The nanobody in this study covered a largely helical surface of a DUF533 domain-containing protein from Clostridium, where nonpolar side chains lay among polar and acidic ones. All structures and binding outcomes described here were computed, not measured.

Target sequence: MQINEILKTETAKRNFLMGLVFLAKVDGVVDETERTFFLNAASSLQLSSESVNEINSCWNKEVMPEINFDNKEEKLFFILQAVQLCSVDGGYTEKERLFIHELAKKLGLKSDSVEKIEAWVERGIQWQAEGNQLLKMEA

Starting nanobody: QVQLQESGGGLVQPGGSLRLSCAASGDIFNAKYMGWYRQSPGKQRELVATIIGRFLTFHVYSVKGRFTISRENAKNAWYLQMNSLKPEDTGVYYCHARLGRGRSSWGQGTQVTVSS

Residues were numbered sequentially along each chain, without an antibody numbering scheme. Each mutant was made from, and compared with, the best design so far, called the reference. The starting nanobody was the first reference.

## Mutant 1: positions 52 and 58

Given I to S at position 52 and F to Y at position 58, both in CDR2, the expected binding was greatly diminished. I52 had rested against the target's F37 and F38, and F58 against its I3, N40, A41, S44 and L45. The mutant could not be placed reliably. Both swaps brought hydroxyls toward nonpolar surface, but this pair alone could not show which mattered.

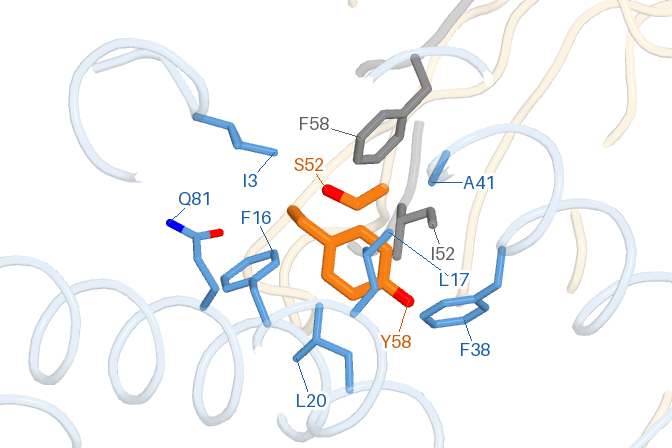
I to S at position 52 and F to Y at position 58, laid onto the earlier pose near target I3, F38 and A41, with old side chains gray, new ones orange and target residues blue. Dashes in these pictures mark polar contacts in a single prediction; some don't hold up in repeat predictions, and the text doesn't count them.

## Mutant 2: position 50

Computed against the reference, T to Y at position 50 was strongly negative for binding. This CDR2 threonine had touched target F37 and hydrogen-bonded to N40. Tyrosine touched both and bonded to the backbone of F37 and A41, while binder H96 lost contact with F37. The ring probably crowded a site suited to a small residue, despite its new bonds.

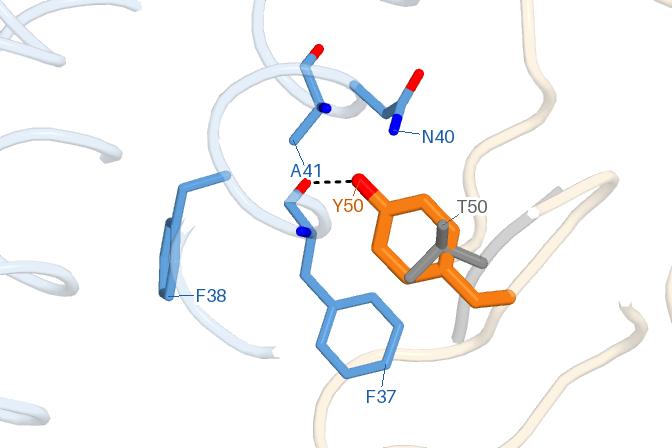
T to Y at position 50, with target F37, F38, N40 and A41.

## Mutant 3: position 33

The mutant with Y to D at position 33 behaved in the model as a severely compromised binder. In CDR1, Y33 had hydrogen-bonded to target E34 and lain against F37 and F38. No dependable pose emerged with aspartate, which plausibly both removed the aromatic contact and repelled E34.

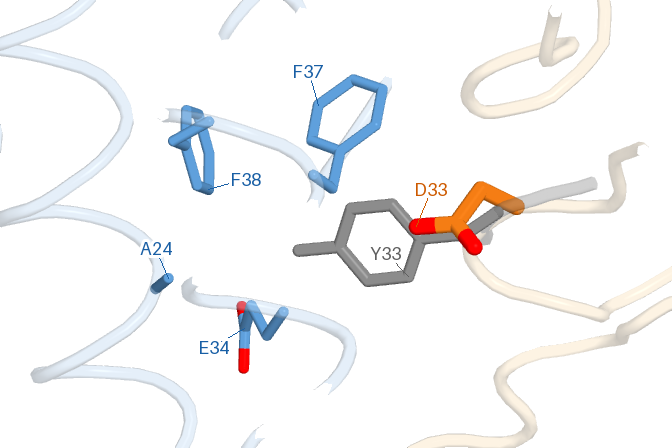
Y to D at position 33, with target E34, F37 and F38.

## Mutant 4: position 58

With F to Y at position 58 alone, predicted binding fell sharply, and again the pose was uncertain. This swap was therefore sufficient for a loss like that of mutant 1, leaving the effect of serine 52 unknown. A hydroxyl at the ring's tip may have been poorly accommodated among target I3, A41 and L45.

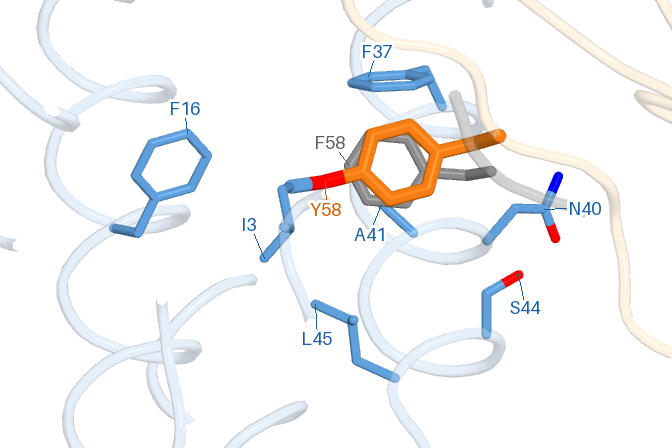
F to Y at position 58, with target I3, F16, A41 and L45.

## Mutant 5: position 54

Following R to W at position 54, the target was predicted to be bound better than by the reference. The CDR2 arginine had only grazed target V88 and I125. Tryptophan spread over Q84, W120, V121, G124 and I125, and its backbone hydrogen-bonded to Q84. Binder F55 also traded Q84 for target M1 and L80. The broad indole probably covered this mostly nonpolar patch better than a flexible, charged chain. This mutant became the reference.

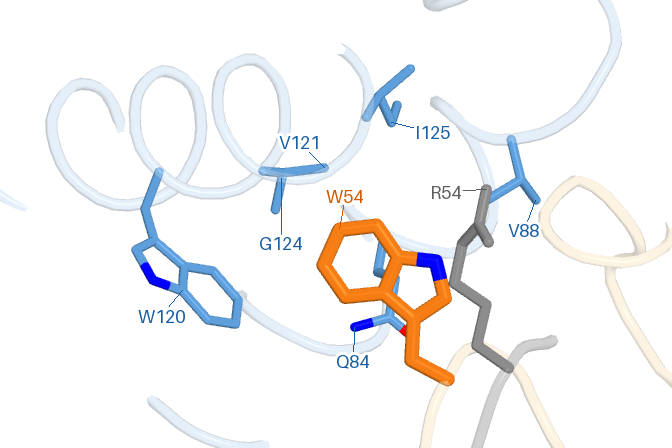
R to W at position 54, with target Q84, W120, V121, G124 and I125.

## Mutant 6: position 53

Against the target, G to Y at position 53 made for a far worse predicted binder. The CDR2 glycine had lightly brushed target Q84 and L85, and the mutant found no convincing pose. There may have been no room for a ring, or the loop may have needed the backbone angles that glycine allows.

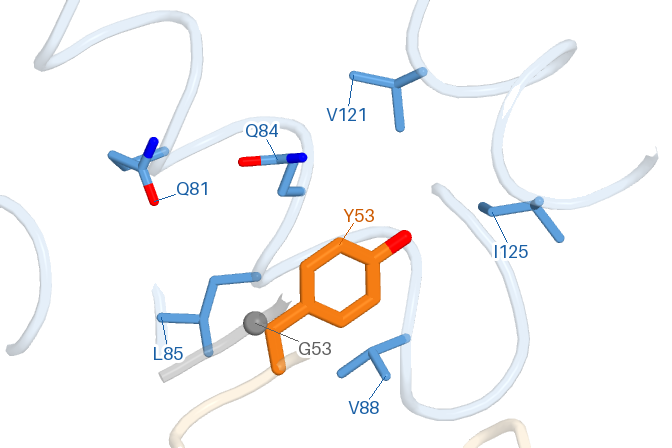
G to Y at position 53, with target Q84, L85 and V88.

## Mutant 7: position 59

Given H to S at position 59, the expected binding improved. The CDR2 histidine had made only glancing contact with target Q2 and S44, and serine merely skimmed S44. Elsewhere, binder D27 gained a hydrogen bond to target N132. The local contacts did not explain the gain, but S59 was carried forward.

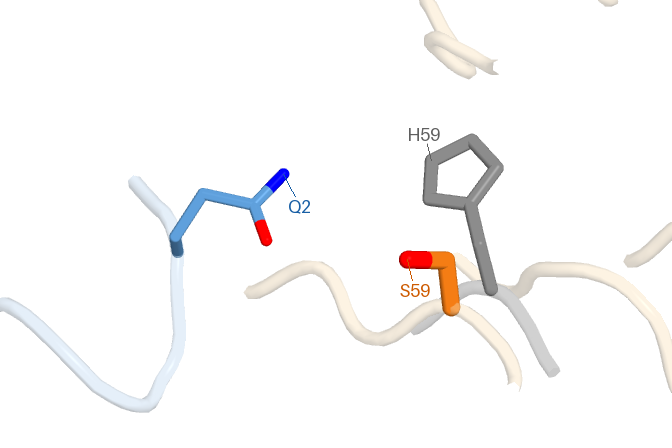
H to S at position 59, with target Q2.

## Mutant 8: positions 56 and 101

Computed together, L to D at position 56 and R to K at position 101 were strongly negative for binding. In CDR2, L56 had nestled among target I3, F16, F77 and Q81. In CDR3, R101 had formed a salt bridge with target D27 and a hydrogen bond to the G91 backbone. No reliable pose remained. Burying a carboxylate seemed the likelier cost, since lysine kept the positive charge, but neither swap was isolated.

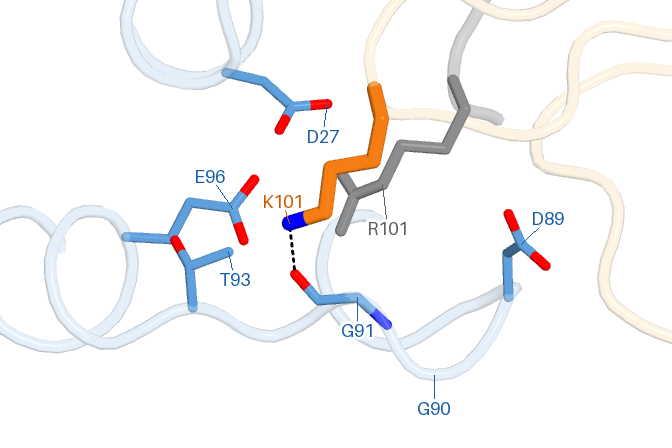
R to K at position 101, with target D27, D89 and G91.

## Mutant 9: position 57

The mutant with T to P at position 57 was modelled as a badly compromised binder. This CDR2 threonine had paired its backbone with those of target M1 and I3 and had hydrogen-bonded to Q2. Proline retained only a faint contact with M1, and binder Y33 lost its bond to target E34. Lacking an amide hydrogen and restricting the backbone, proline probably broke the strand-like pairing with the target's N-terminus.

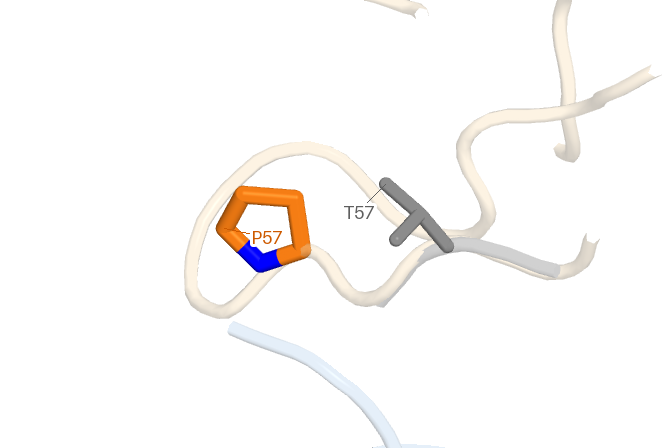
T to P at position 57, with the old binder laid onto the new pose and no target residue near enough to draw.

## Mutant 10: position 98

With R to Y at position 98, predicted binding was enhanced. The CDR3 arginine had formed salt bridges with target D31 and E34. Tyrosine hydrogen-bonded to D31 and lay across D31, T33 and E34. Binder K32 switched its salt bridge from target D27 to E34, and the backbone of binder G102 bonded to D31. Both acids thus still had partners, which may have let the ring add surface contact at little cost. Y98 joined the reference.

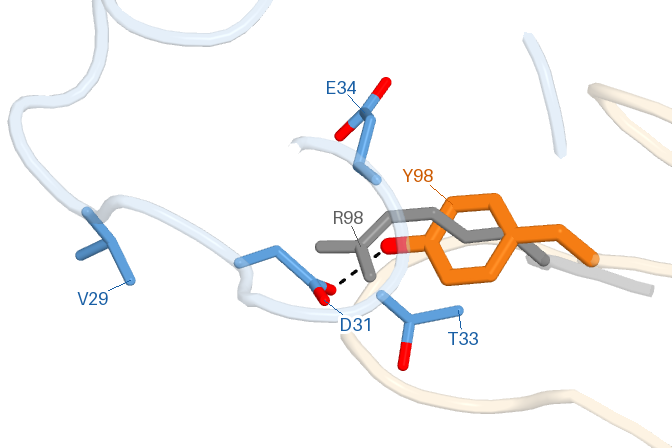
R to Y at position 98, with target V29, D31, T33 and E34.

## Mutant 11: positions 55 and 58

Following F to Y at position 55 and F to W at position 58, the target was predicted to be bound better than by the reference. Y55, in CDR2, kept the backbone bond to target M1 and leaned on M1 and L80 instead of W120. W58 kept the contacts with target I3, A41 and L45 and added a hydrogen bond to S44. Unlike tyrosine, tryptophan could offer a polar group from the side of its ring while keeping the far end nonpolar. Neither swap could be credited separately, and both were retained.

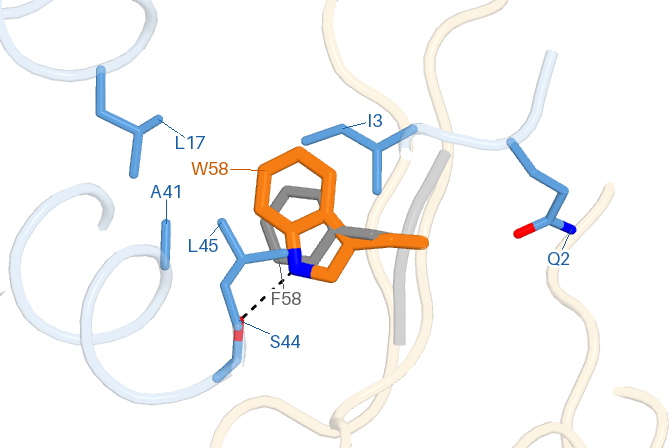
F to W at position 58, with target I3, A41, S44 and L45.

## Mutant 12: positions 33 and 56

Against the target, Y to I at position 33 with L to D at position 56 made for a much worse predicted binder. Isoleucine touched target T33, E34 and F37, but lacked tyrosine's hydrogen bond to E34 and its contacts with F38 and L85. Aspartate made no lasting contact where leucine had met target I3, F16 and F77, and the pose shifted. Either loss could have been responsible.

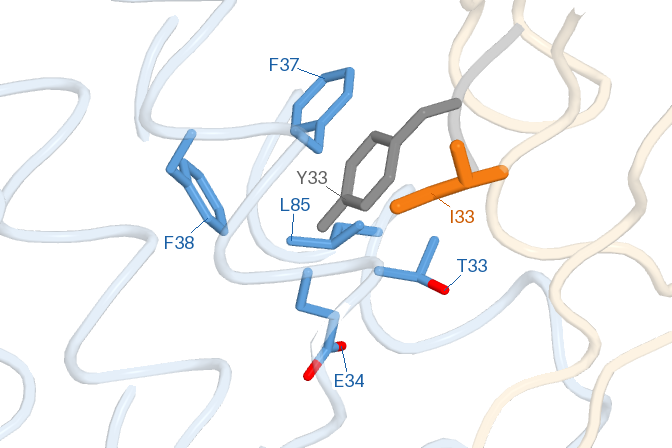
Y to I at position 33, with target T33, E34, F37, F38 and L85.

## Mutant 13: position 104

Given S to H at position 104, the expected binding was essentially unaltered. The CDR3 serine had just reached target T33, whereas histidine rested on it and formed a hydrogen bond. Such a bond, if exposed, may only have replaced one to water. The reference kept serine.

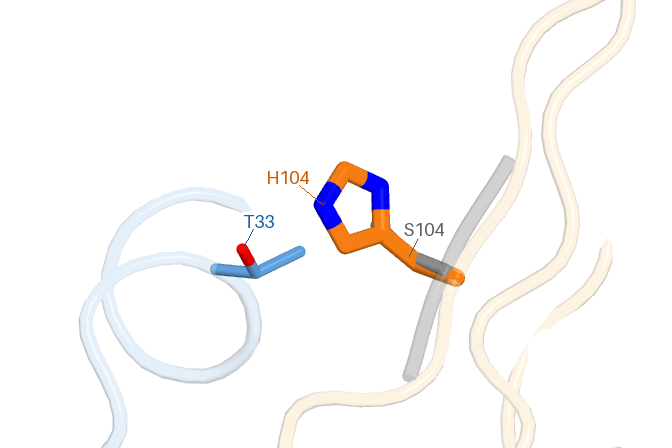
S to H at position 104, with target T33.

## Mutant 14: positions 57 and 96

Computed against the reference, T to S at position 57 with H to N at position 96 was about flat for binding. Serine preserved the backbone pairing with target M1 and I3, and bonded to Q2 in place of a further bond to M1. In CDR3, asparagine gave up histidine's marginal contact with target T33. Beside the proline result, this suggested that position 57 contributed mainly through its backbone. Neither swap was kept.

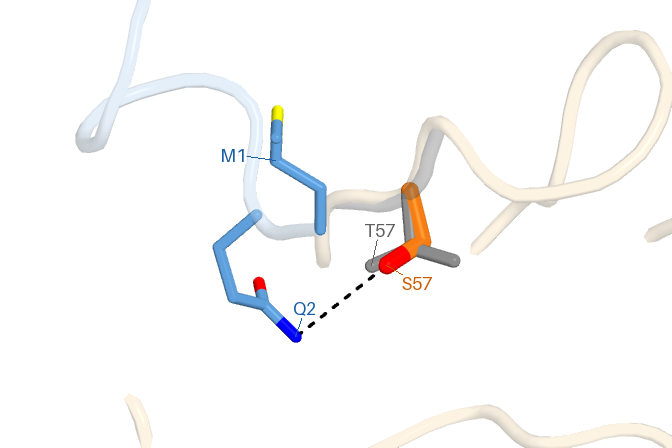
T to S at position 57, with target M1 and Q2.

## Mutant 15: position 50

The mutant with T to R at position 50 behaved in the model as a severely compromised binder. Arginine touched target F37, as threonine had, but the binder's framework residue Y61 lost its backbone bond to target S44 and its contact with L45. A long, charged chain probably fitted poorly beside F37 and displaced the neighbouring framework.

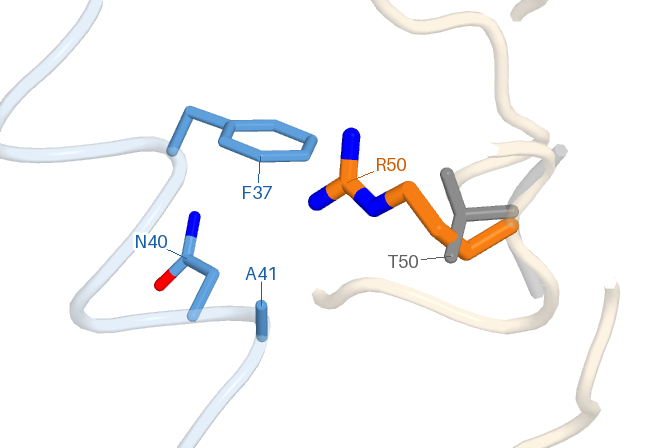
T to R at position 50, with target F37, N40 and A41.

## Mutant 16: position 50

With T to D at position 50, predicted binding was greatly diminished. Contact with target F37 again persisted, but binder Y33 parted from target L85, and binder Y61 from target L45. Because aspartate was close to threonine in size, bulk could not explain every loss here. The site appeared to need a residue both small and uncharged.

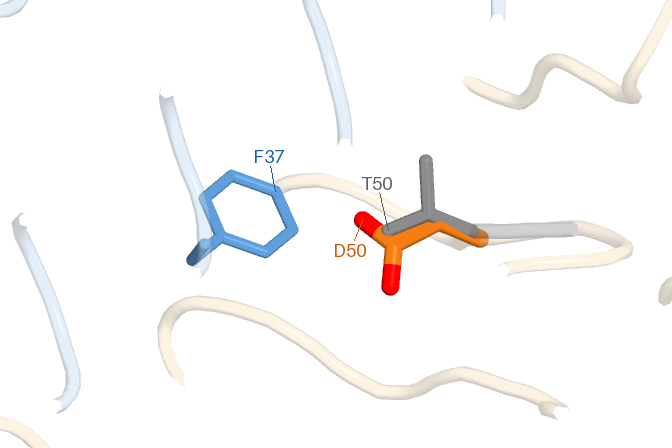
T to D at position 50, with target F37.

## Mutant 17: position 29

Following F to Y at position 29, the target was predicted to be bound about as well as by the reference. Either ring at this CDR1 position lay against target Q128, and the hydroxyl found no partner on the target. It probably faced solvent, unlike the one at position 58. The reference kept phenylalanine.

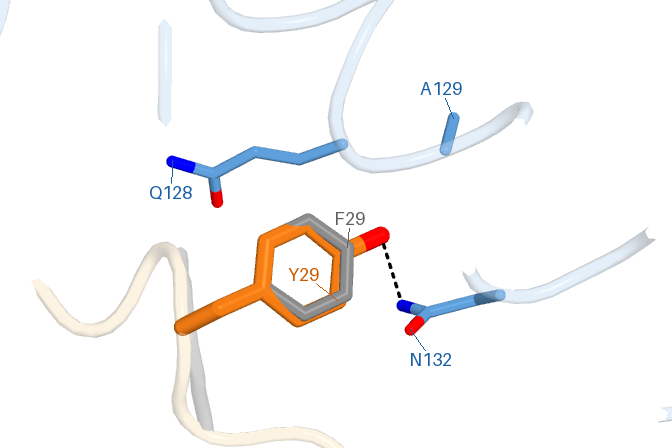
F to Y at position 29, with target Q128, A129 and N132.

## Mutant 18: position 53

Against the target, G to Y at position 53, now in the updated reference, made for a far worse predicted binder. This time a pose emerged, with tyrosine against target Q84 and V88. However, binder T50 and I52 lost contact with target F37, and binder W54 lost its backbone bond to Q84. The ring apparently won its contacts by pushing the rest of CDR2 out of place.

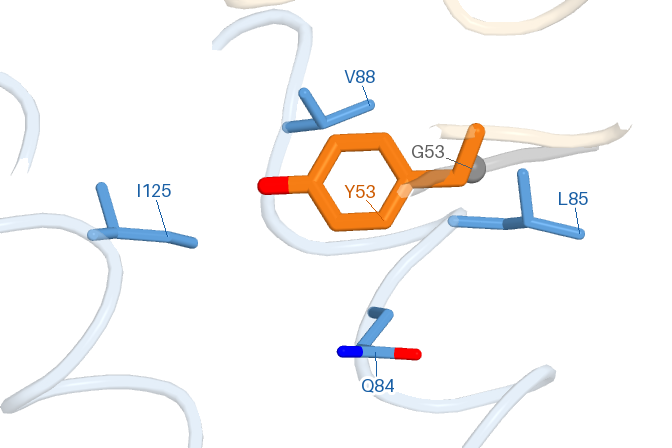
G to Y at position 53, with target Q84, L85, V88 and I125.

## The resulting design

The best design was mutant 11, which carried W54, Y55, W58, S59 and Y98. It was predicted to bind far better than the starting nanobody, with a confidently modelled interface.

Final nanobody: QVQLQESGGGLVQPGGSLRLSCAASGDIFNAKYMGWYRQSPGKQRELVATIIGWYLTWSVYSVKGRFTISRENAKNAWYLQMNSLKPEDTGVYYCHAYLGRGRSSWGQGTQVTVSS

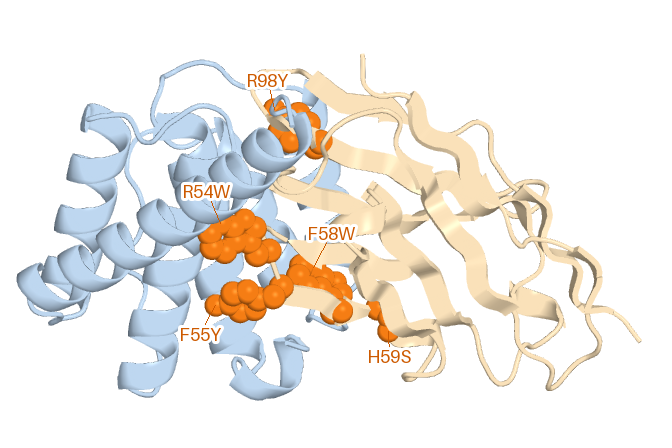
The whole final complex, with the target pale blue, the binder pale orange and the side chains that differ from the start as orange spheres.

## What the target asked of a binder

The predictions favored an interface centred on CDR2. Tryptophan at binder position 54 covered the target patch around W120, V121 and I125. Position 58 suited phenylalanine or tryptophan against target I3, A41 and L45, with tryptophan retained alongside Y55. Binder L56 supplied a nonpolar side chain to target I3, F16 and F77, and I52 did so to target F37 and L85, although neither was varied alone. Position 57 needed a backbone able to pair with the target's N-terminus, as with threonine or serine. Compact residues were favored at 50, 53 and 59: threonine, glycine and serine, respectively.

At the acidic edge formed by target D31 and E34, the predictions favored tyrosines at binder positions 33 and 98, each combining ring contact with a hydrogen bond, while binder K32 and R101 supplied salt bridges nearby. Positions 29 and 104 tolerated the swaps tried, without gain.

The predictions disfavored bulk or charge at 50, tyrosine at 53 or 58, proline at 57 and aspartate at 33. Both mutants with aspartate at 56 also fared poorly. New contacts counted for little when they came at the expense of those made by neighbouring residues.